Substitutions in a minibinder against an Ldh family oxidoreductase

The target was an Ldh family oxidoreductase from Pseudomonadota.

Target sequence: MATTALTLDEIYALAHDAMTANGCNDENASALADIVTRAERDGSHSHGLFRIPGYVKALRSGKVDGKASPTVTRVTPAVIRCEGHGCFAPLAQASALPVLAEAASELVWRRFR

Starting binder, 70 residues: EEPKAVVLIMEFDNGDRWFITVYPAPDEDESTVVVVRTDADGNRRTYRMPFSSLADFLQSEDPDYEAEEI

The predicted pose of the binder on its target:
Amino acid sequence: MATTALTLDEIYALAHDAMTANGCNDENASALADIVTRAERDGSHSHGLFRIPGYVKALRSGKVDGKASPTVTRVTPAVIRCEGHGCFAPLAQASALPVLAEAASELVWRRFR
Amino acid sequence: EEPKAVVLIMEFDNGDRWFITVYPAPDEDESTVVVVRTDADGNRRTYRMPFSSLADFLQSEDPDYEAEEI
Repeated sequence: MATTALTLDEIYALAHDAMTANGCNDENASALADIVTRAERDGSHSHGLFRIPGYVKALRSGKVDGKASPTVTRVTPAVIRCEGHGCFAPLAQASALPVLAEAASELVWRRFR
Repeated sequence: EEPKAVVLIMEFDNGDRWFITVYPAPDEDESTVVVVRTDADGNRRTYRMPFSSLADFLQSEDPDYEAEEI
């Protein structure tokens, strides 16, 4: 039996609002809130809300530009480049991974059905 | 048909680069992914995992997380 103190929606809102309150735009804040919420859902609490102060520190130190957006380009059919432009890595990853999966479905995961 | 590998190159502002290659499976099961992380100093770490583990791996290896301020 498990006891839950916060709903997943409450966890998401706490993470998202903490990041926007510290100057992060919605795109970056949403990406961070998504990974924090998934970590808490899966019981990986050290990767959930516990990480928010560290992400805030990254914003304040200037190591991350919380208002930057990544550029994802298929340079060739088999090569994808993601330029983060200083955004949070989770946003760059969320932007690039679907493109990687699509390329793999086209070139790596051949299906005859 | 000849399946081919696909590579994602991620460039981060802290100087890290991740090279994520999805290789053809030897059978019709899940592809193997190799992640090579190179930092700004040229240090390299290599990881191998099934494709289904890639998203969780990337989440756990977040380069932007800084430990709580002292």

All structures and binding outcomes here were predicted by computer, and none was measured.

1. The effect of V6A with Y65M was weaker predicted binding than for the starting binder, which remained the reference. Val6, in the binder's first strand, had lain against target Ala78, Ala103, Leu107 and Val108, whereas the smaller alanine touched only Ala103 and Ala104. In a binder loop, Met65 kept the tyrosine's contacts with target Arg51 and Gly54 and added Tyr55. Poorer filling of the nonpolar patch at position 6 was a plausible cause, but neither substitution was tested alone.

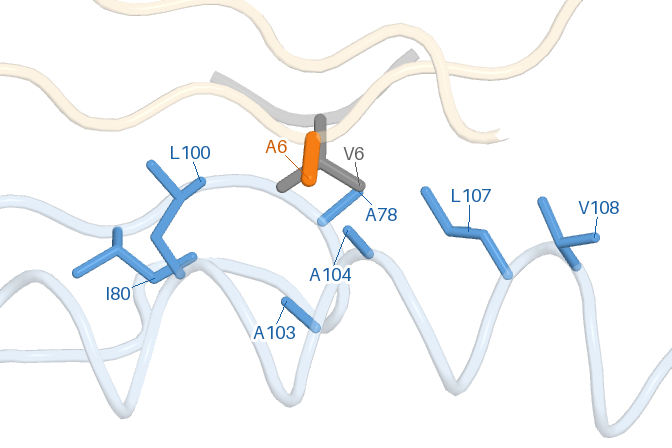
V6A near target Ala78, Ala103, Ala104, Leu107 and Val108, with the old side chain in gray, the new one in orange and target residues in blue. Here and below, any dashes link polar atoms that lie close in one sampled model; only those that persist from model to model count as bonds in the text.

2. For the Y23D variant, the predicted result was parity with the reference, and it was not kept. Tyr23, in the binder's second strand, only grazed target Val108, as did aspartate. A position so marginal to the interface could apparently trade an aromatic ring for a charge.

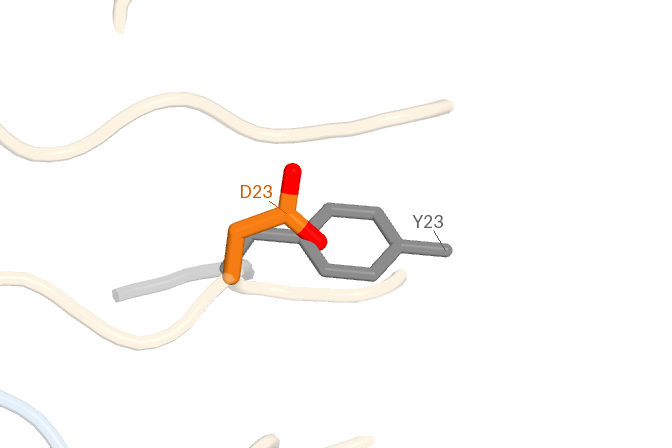
Y23D, with no target residue close enough to be drawn.

3. The variant with D62E and E68Q was predicted to bind about as strongly as the reference and was set aside. In a binder loop, Glu62 kept the aspartate's hydrogen bond to target Tyr55 and its packing with Tyr55 and Pro90, and the longer side chain added a salt bridge to Arg51. Binder position 68 gave up a faint contact with target Pro53. A new salt bridge thus did not guarantee a net gain.

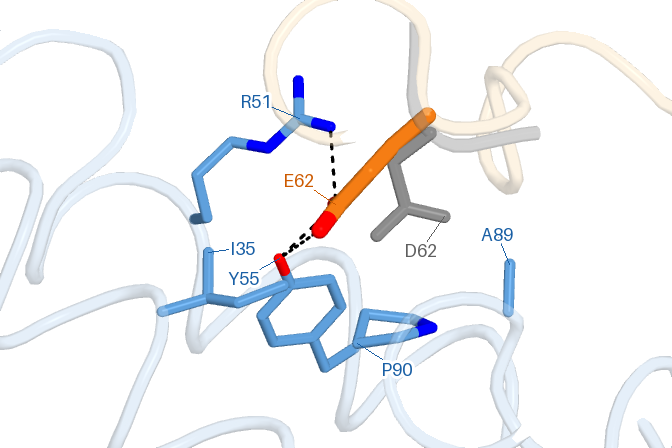
D62E with target Arg51, Tyr55 and Pro90.

4. Modelling D64E gave improved binding, and this variant became the reference. Asp64, in a binder loop, had rested against target Val64, Phe88 and Ala89 and hydrogen-bonded to the Ala89 backbone. Glu64 made no lasting contact, but other binder residues gained some: Glu11 formed a salt bridge with target Arg81, Leu58 made a backbone hydrogen bond to Gln93, and Glu61 settled against Arg51. The benefit therefore seemed indirect, perhaps because releasing the loop let the binder sit differently.

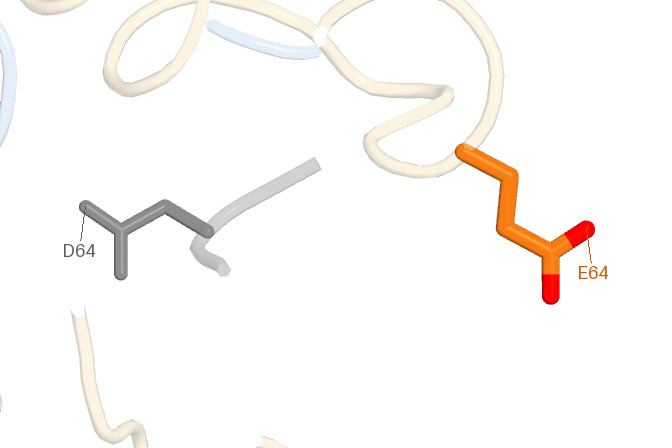
D64E, with the old binder laid onto the new pose and no target residue close enough to be drawn.

5. Q59R reduced predicted binding and was rejected. Gln59, in the binder's helix, lay against target Ile35. Arginine preserved that contact but brought a positive charge near target Arg38, while binder Glu61 lost its packing and salt bridge with target Arg51. Either the repulsion or the lost charge pair could have contributed.

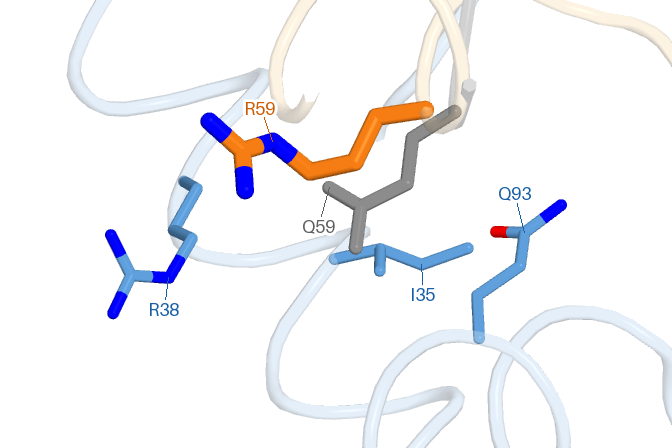
Q59R with target Ile35, Arg38 and Gln93.

6. With N14Q, the predicted result was a loss, so the reference stood. Neither amide made a stable contact with the target from this binder loop position. Binder Glu61 again parted from target Arg51, although Asp62 gained contacts with target Tyr55 and Pro90. Local contacts did not explain the outcome, and any link to those distant shifts was uncertain.

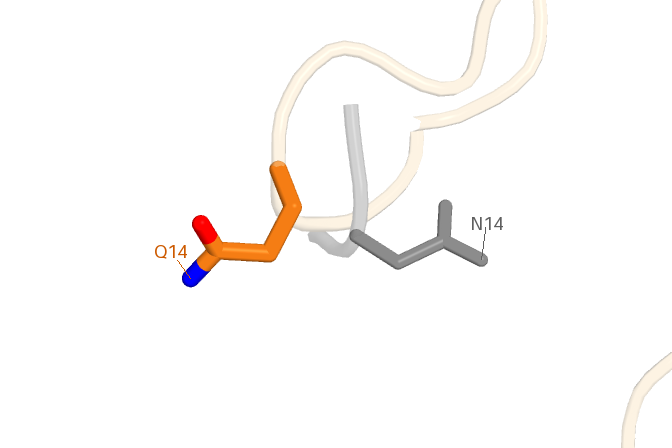
N14Q, with no target residue near enough to be shown.

7. The V7T variant was predicted to bind about as well as the reference and was not adopted. In the binder's first strand, both residues made backbone hydrogen bonds to target Ala78 and Ile80. Such strand pairing uses main-chain atoms, and threonine shares valine's size and branched shape, which probably explained the tolerance.

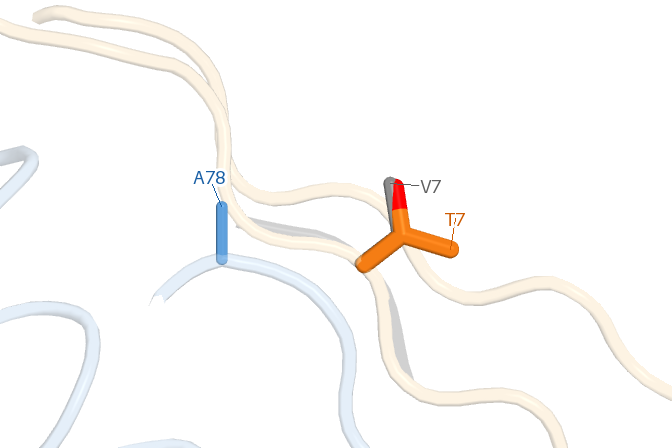
V7T beside target Ala78.

8. Modelling P3F with E28L gave stronger binding, and both were carried into the new reference alongside D64E. Both lay in binder loops. Pro3 had touched target Val108 and Phe112, whereas Phe3 lay against Pro77, Ala78 and Leu107. Glu28 had lacked a lasting contact, but Leu28 covered target Ala104 and Val108. Binder Val22 also reached target Ala104, and Pro24 reached Leu107 and Val108. Wider burial of this nonpolar surface likely outweighed the hydrogen bonds lost by binder Lys4 and Ser31, though neither substitution could be credited alone.

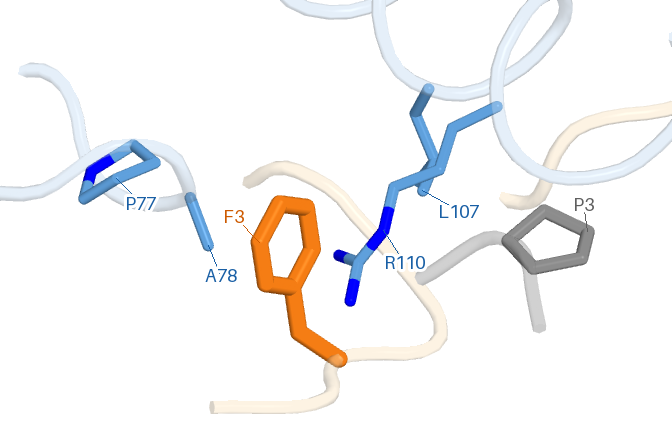
P3F with target Pro77, Ala78, Leu107 and Arg110, the old binder being laid onto the new pose.

9. A5R with E11D left predicted binding comparable to the reference, and neither was retained. Binder loop position 5 only brushed target Ala78 and Leu107 with either side chain. In the first strand, Asp11 kept the backbone bonds to target Cys82 and Gly84, formed a salt bridge with Arg81 and avoided the glutamate's closeness to Glu83. However, binder Arg17 now approached target Arg81, so the electrostatic changes may have offset one another.

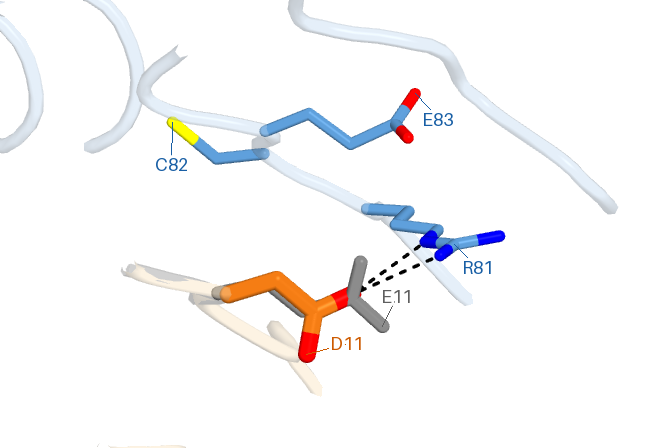
E11D with target Arg81, Cys82 and Glu83.

10. For I9T, the predicted result was a loss against the reference, and isoleucine stayed. Threonine maintained the backbone hydrogen bonds from the binder's first strand to target Ile80 and Cys82. Binder Val7 lost contact with target Val79, but that had also happened in variant 2 without evident cost. The contacts therefore explained little, though a smaller, more polar side chain may have supported the strand less well.

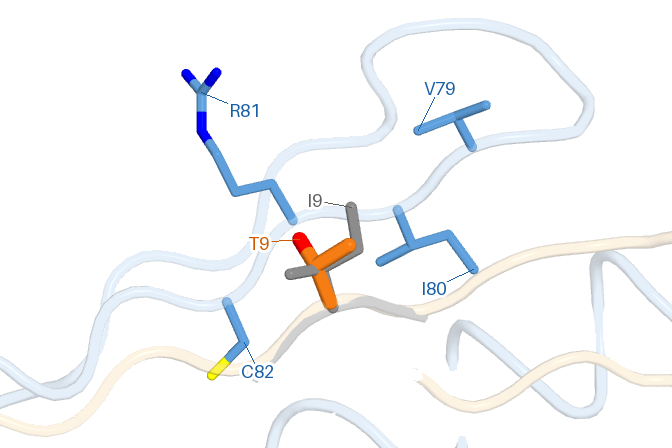
I9T alongside target Val79, Ile80, Arg81 and Cys82.

11. The V7W variant was predicted to bind more weakly than the reference and was discarded. The backbone bonds survived, but the side chain now touched target Ala78 instead of Val79. Binder Phe3 also lost target Pro77 and Leu107, and binder Trp18 lost Gln93. Since threonine had been tolerated here, the bulk of the indole ring seemed the likelier problem.

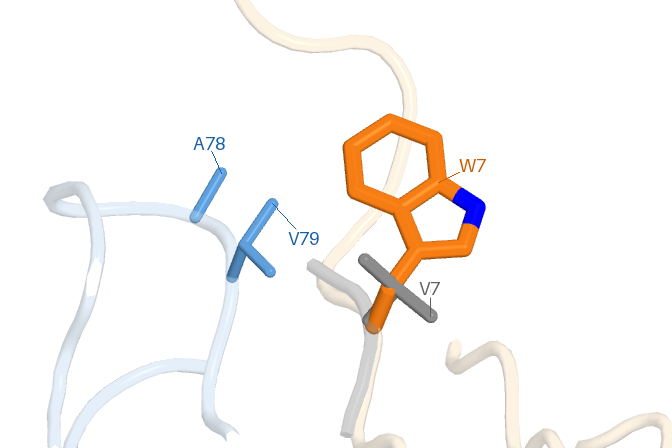
V7W with target Ala78 and Val79.

12. Modelling F3D with Q59R gave essentially unaltered binding, and the reference was kept. Binder Asp3 retained only target Ala78 from the phenylalanine's contacts. Binder Arg59 touched target Ile35 and Arg38, again bringing like charges together. The contacts did not explain why this pair was tolerated when Q59R alone had hurt an earlier reference. The result did suggest that a ring at position 3 was not essential.

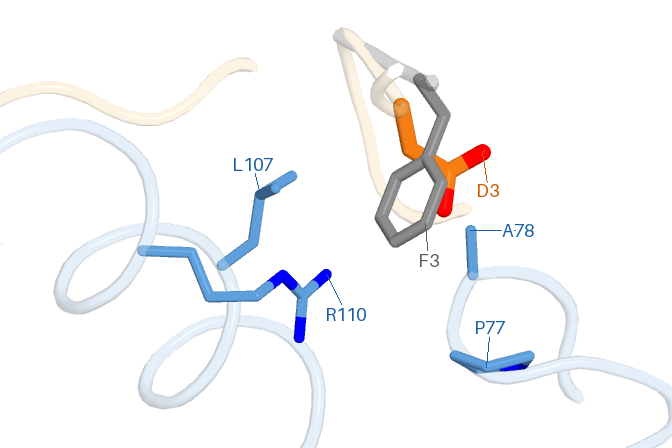
F3D with target Pro77, Ala78, Leu107 and Arg110.

13. L28E with E61L greatly reduced predicted binding, and both were rejected. Binder Glu28 left the nonpolar surface of target Ala104 and Val108 and hydrogen-bonded to Ser105. Binder Glu61, in the loop after the helix, had made a hydrogen bond to target His47 and a salt bridge to Arg51; leucine could make neither and had no lasting contact. Each site received chemistry apparently ill suited to it, but their shares of the loss were unknown.

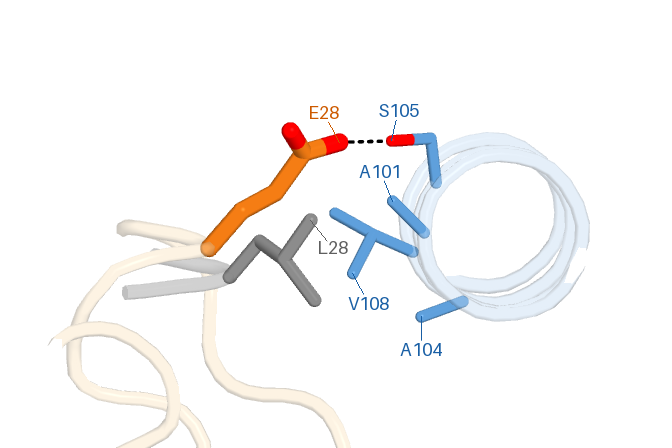
L28E with target Ala101, Ala104, Ser105 and Val108.

14. For L8Y, the predicted result was a large loss, and the reference stood. Leu8, in the binder's first strand, nestled among target Ile80, Ala96 and Leu100. Tyrosine kept Leu100 but otherwise lay toward Ala78, Ala103 and Ala104, hydrogen-bonding to the Ala103 backbone. Binder Phe3 meanwhile lost its contacts with target Pro77, Ala78 and Leu107. The ring probably did not fit the leucine's pocket and displaced the binder, a cost that the new hydrogen bond did not repay.

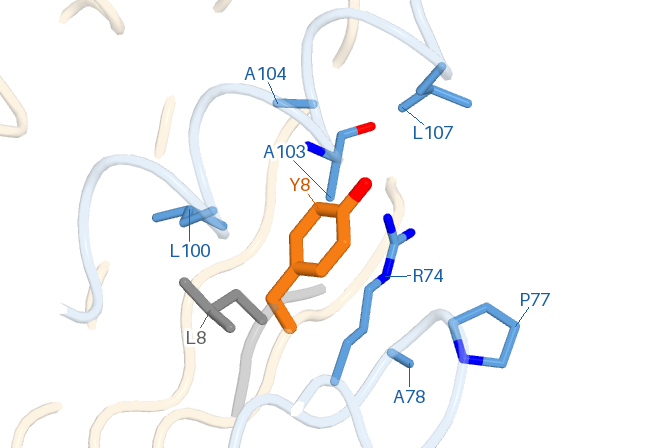
L8Y with target Ala78, Leu100, Ala103, Ala104 and Leu107, the old binder being laid onto the new pose.

15. The variant with F3Y and P26D was predicted to bind about as strongly as the reference and was not kept. Binder Tyr3 preserved the phenylalanine's contacts and added target Arg110. In another binder loop, Asp26 touched target Phe112 as proline had. With the main contacts at both sites conserved, little change was understandable.

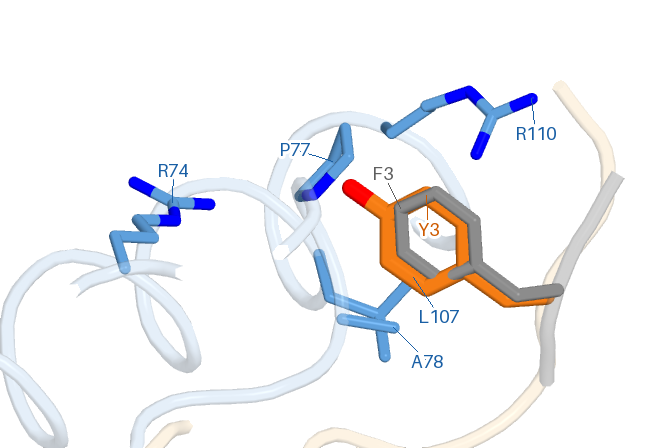
F3Y with target Arg74, Pro77, Ala78, Leu107 and Arg110.

16. Modelling P26I with E61W gave impaired binding, so neither was adopted. Binder Ile26 still lay against target Phe112, but Trp61 gave up the bonds to target His47 and Arg51 and only grazed Gln93. Together with variant 13, this suggested a preference for a carboxylate over a hydrophobic group at position 61, although that position was never changed alone.

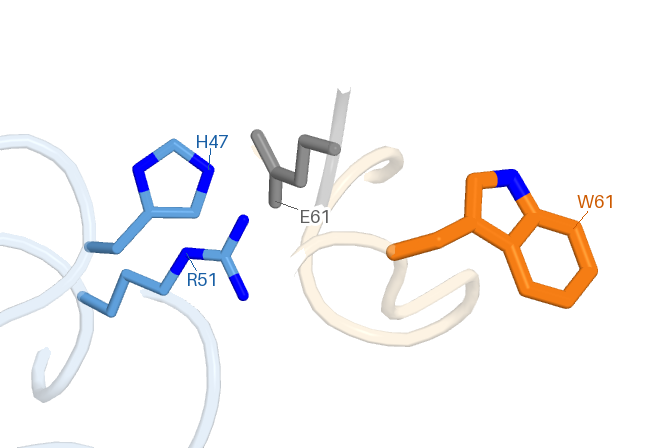
E61W with target His47 and Arg51.

17. F3Y alone left predicted binding comparable to the reference, and phenylalanine was retained. Binder Tyr3 again added target Arg110 to the existing contacts, apparently without benefit. Binder Glu61 lost its salt bridge to target Arg51 while Asp62 gained a hydrogen bond to Tyr55, suggesting that this bridge was not indispensable.

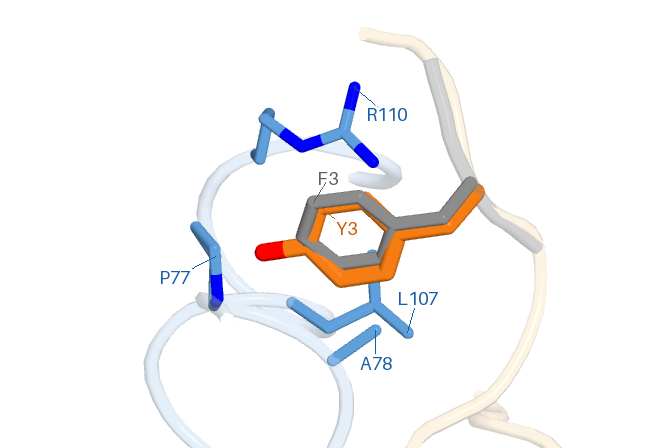
F3Y with target Pro77, Ala78, Leu107 and Arg110.

The best design overall was variant 8, which carried P3F, E28L and D64E. It was predicted to bind far better than the starting binder, with a confidently modelled interface.

Final sequence: EEFKAVVLIMEFDNGDRWFITVYPAPDLDESTVVVVRTDADGNRRTYRMPFSSLADFLQSEDPEYEAEEI

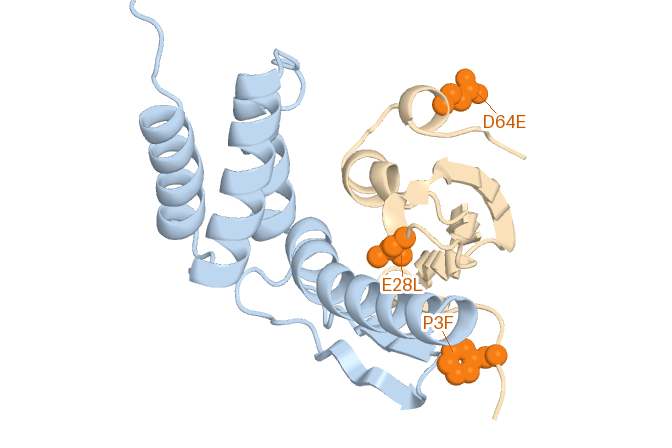
The whole final complex, with the target in pale blue, the binder in pale orange and the side chains that differ from the start as orange spheres.

For this target, the predictions favored a binder strand that paired through the backbone of residues 7, 9 and 11 with target Ala78, Ile80, Cys82 and Gly84. Along it, they favored a compact valine or threonine at 7, isoleucine at 9 and, most clearly, leucine at 8 in the pocket of target Ile80, Ala96 and Leu100. Either acidic residue appeared acceptable at 11, near target Arg81.

They also favored nonpolar cover of the target's helical surface from Ala103 to Val108, supplied by binder Val6, Val22, Pro24 and Leu28, while binder Phe51, Leu54 and Leu58 lay against target Ala101, Leu97 and Gln93. On the polar side, the preferred arrangement had binder Glu61 facing target His47 and Arg51, with glutamate rather than aspartate at 64. Binder positions 3, 5, 23 and 26 appeared more permissive.

The predictions argued against large rings at binder positions 7 and 8, threonine at 9 and glutamine at 14. Less firmly, they disfavored shrinking Val6, restoring a charge at 28, making 61 hydrophobic, or placing arginine at 59 beside target Arg38.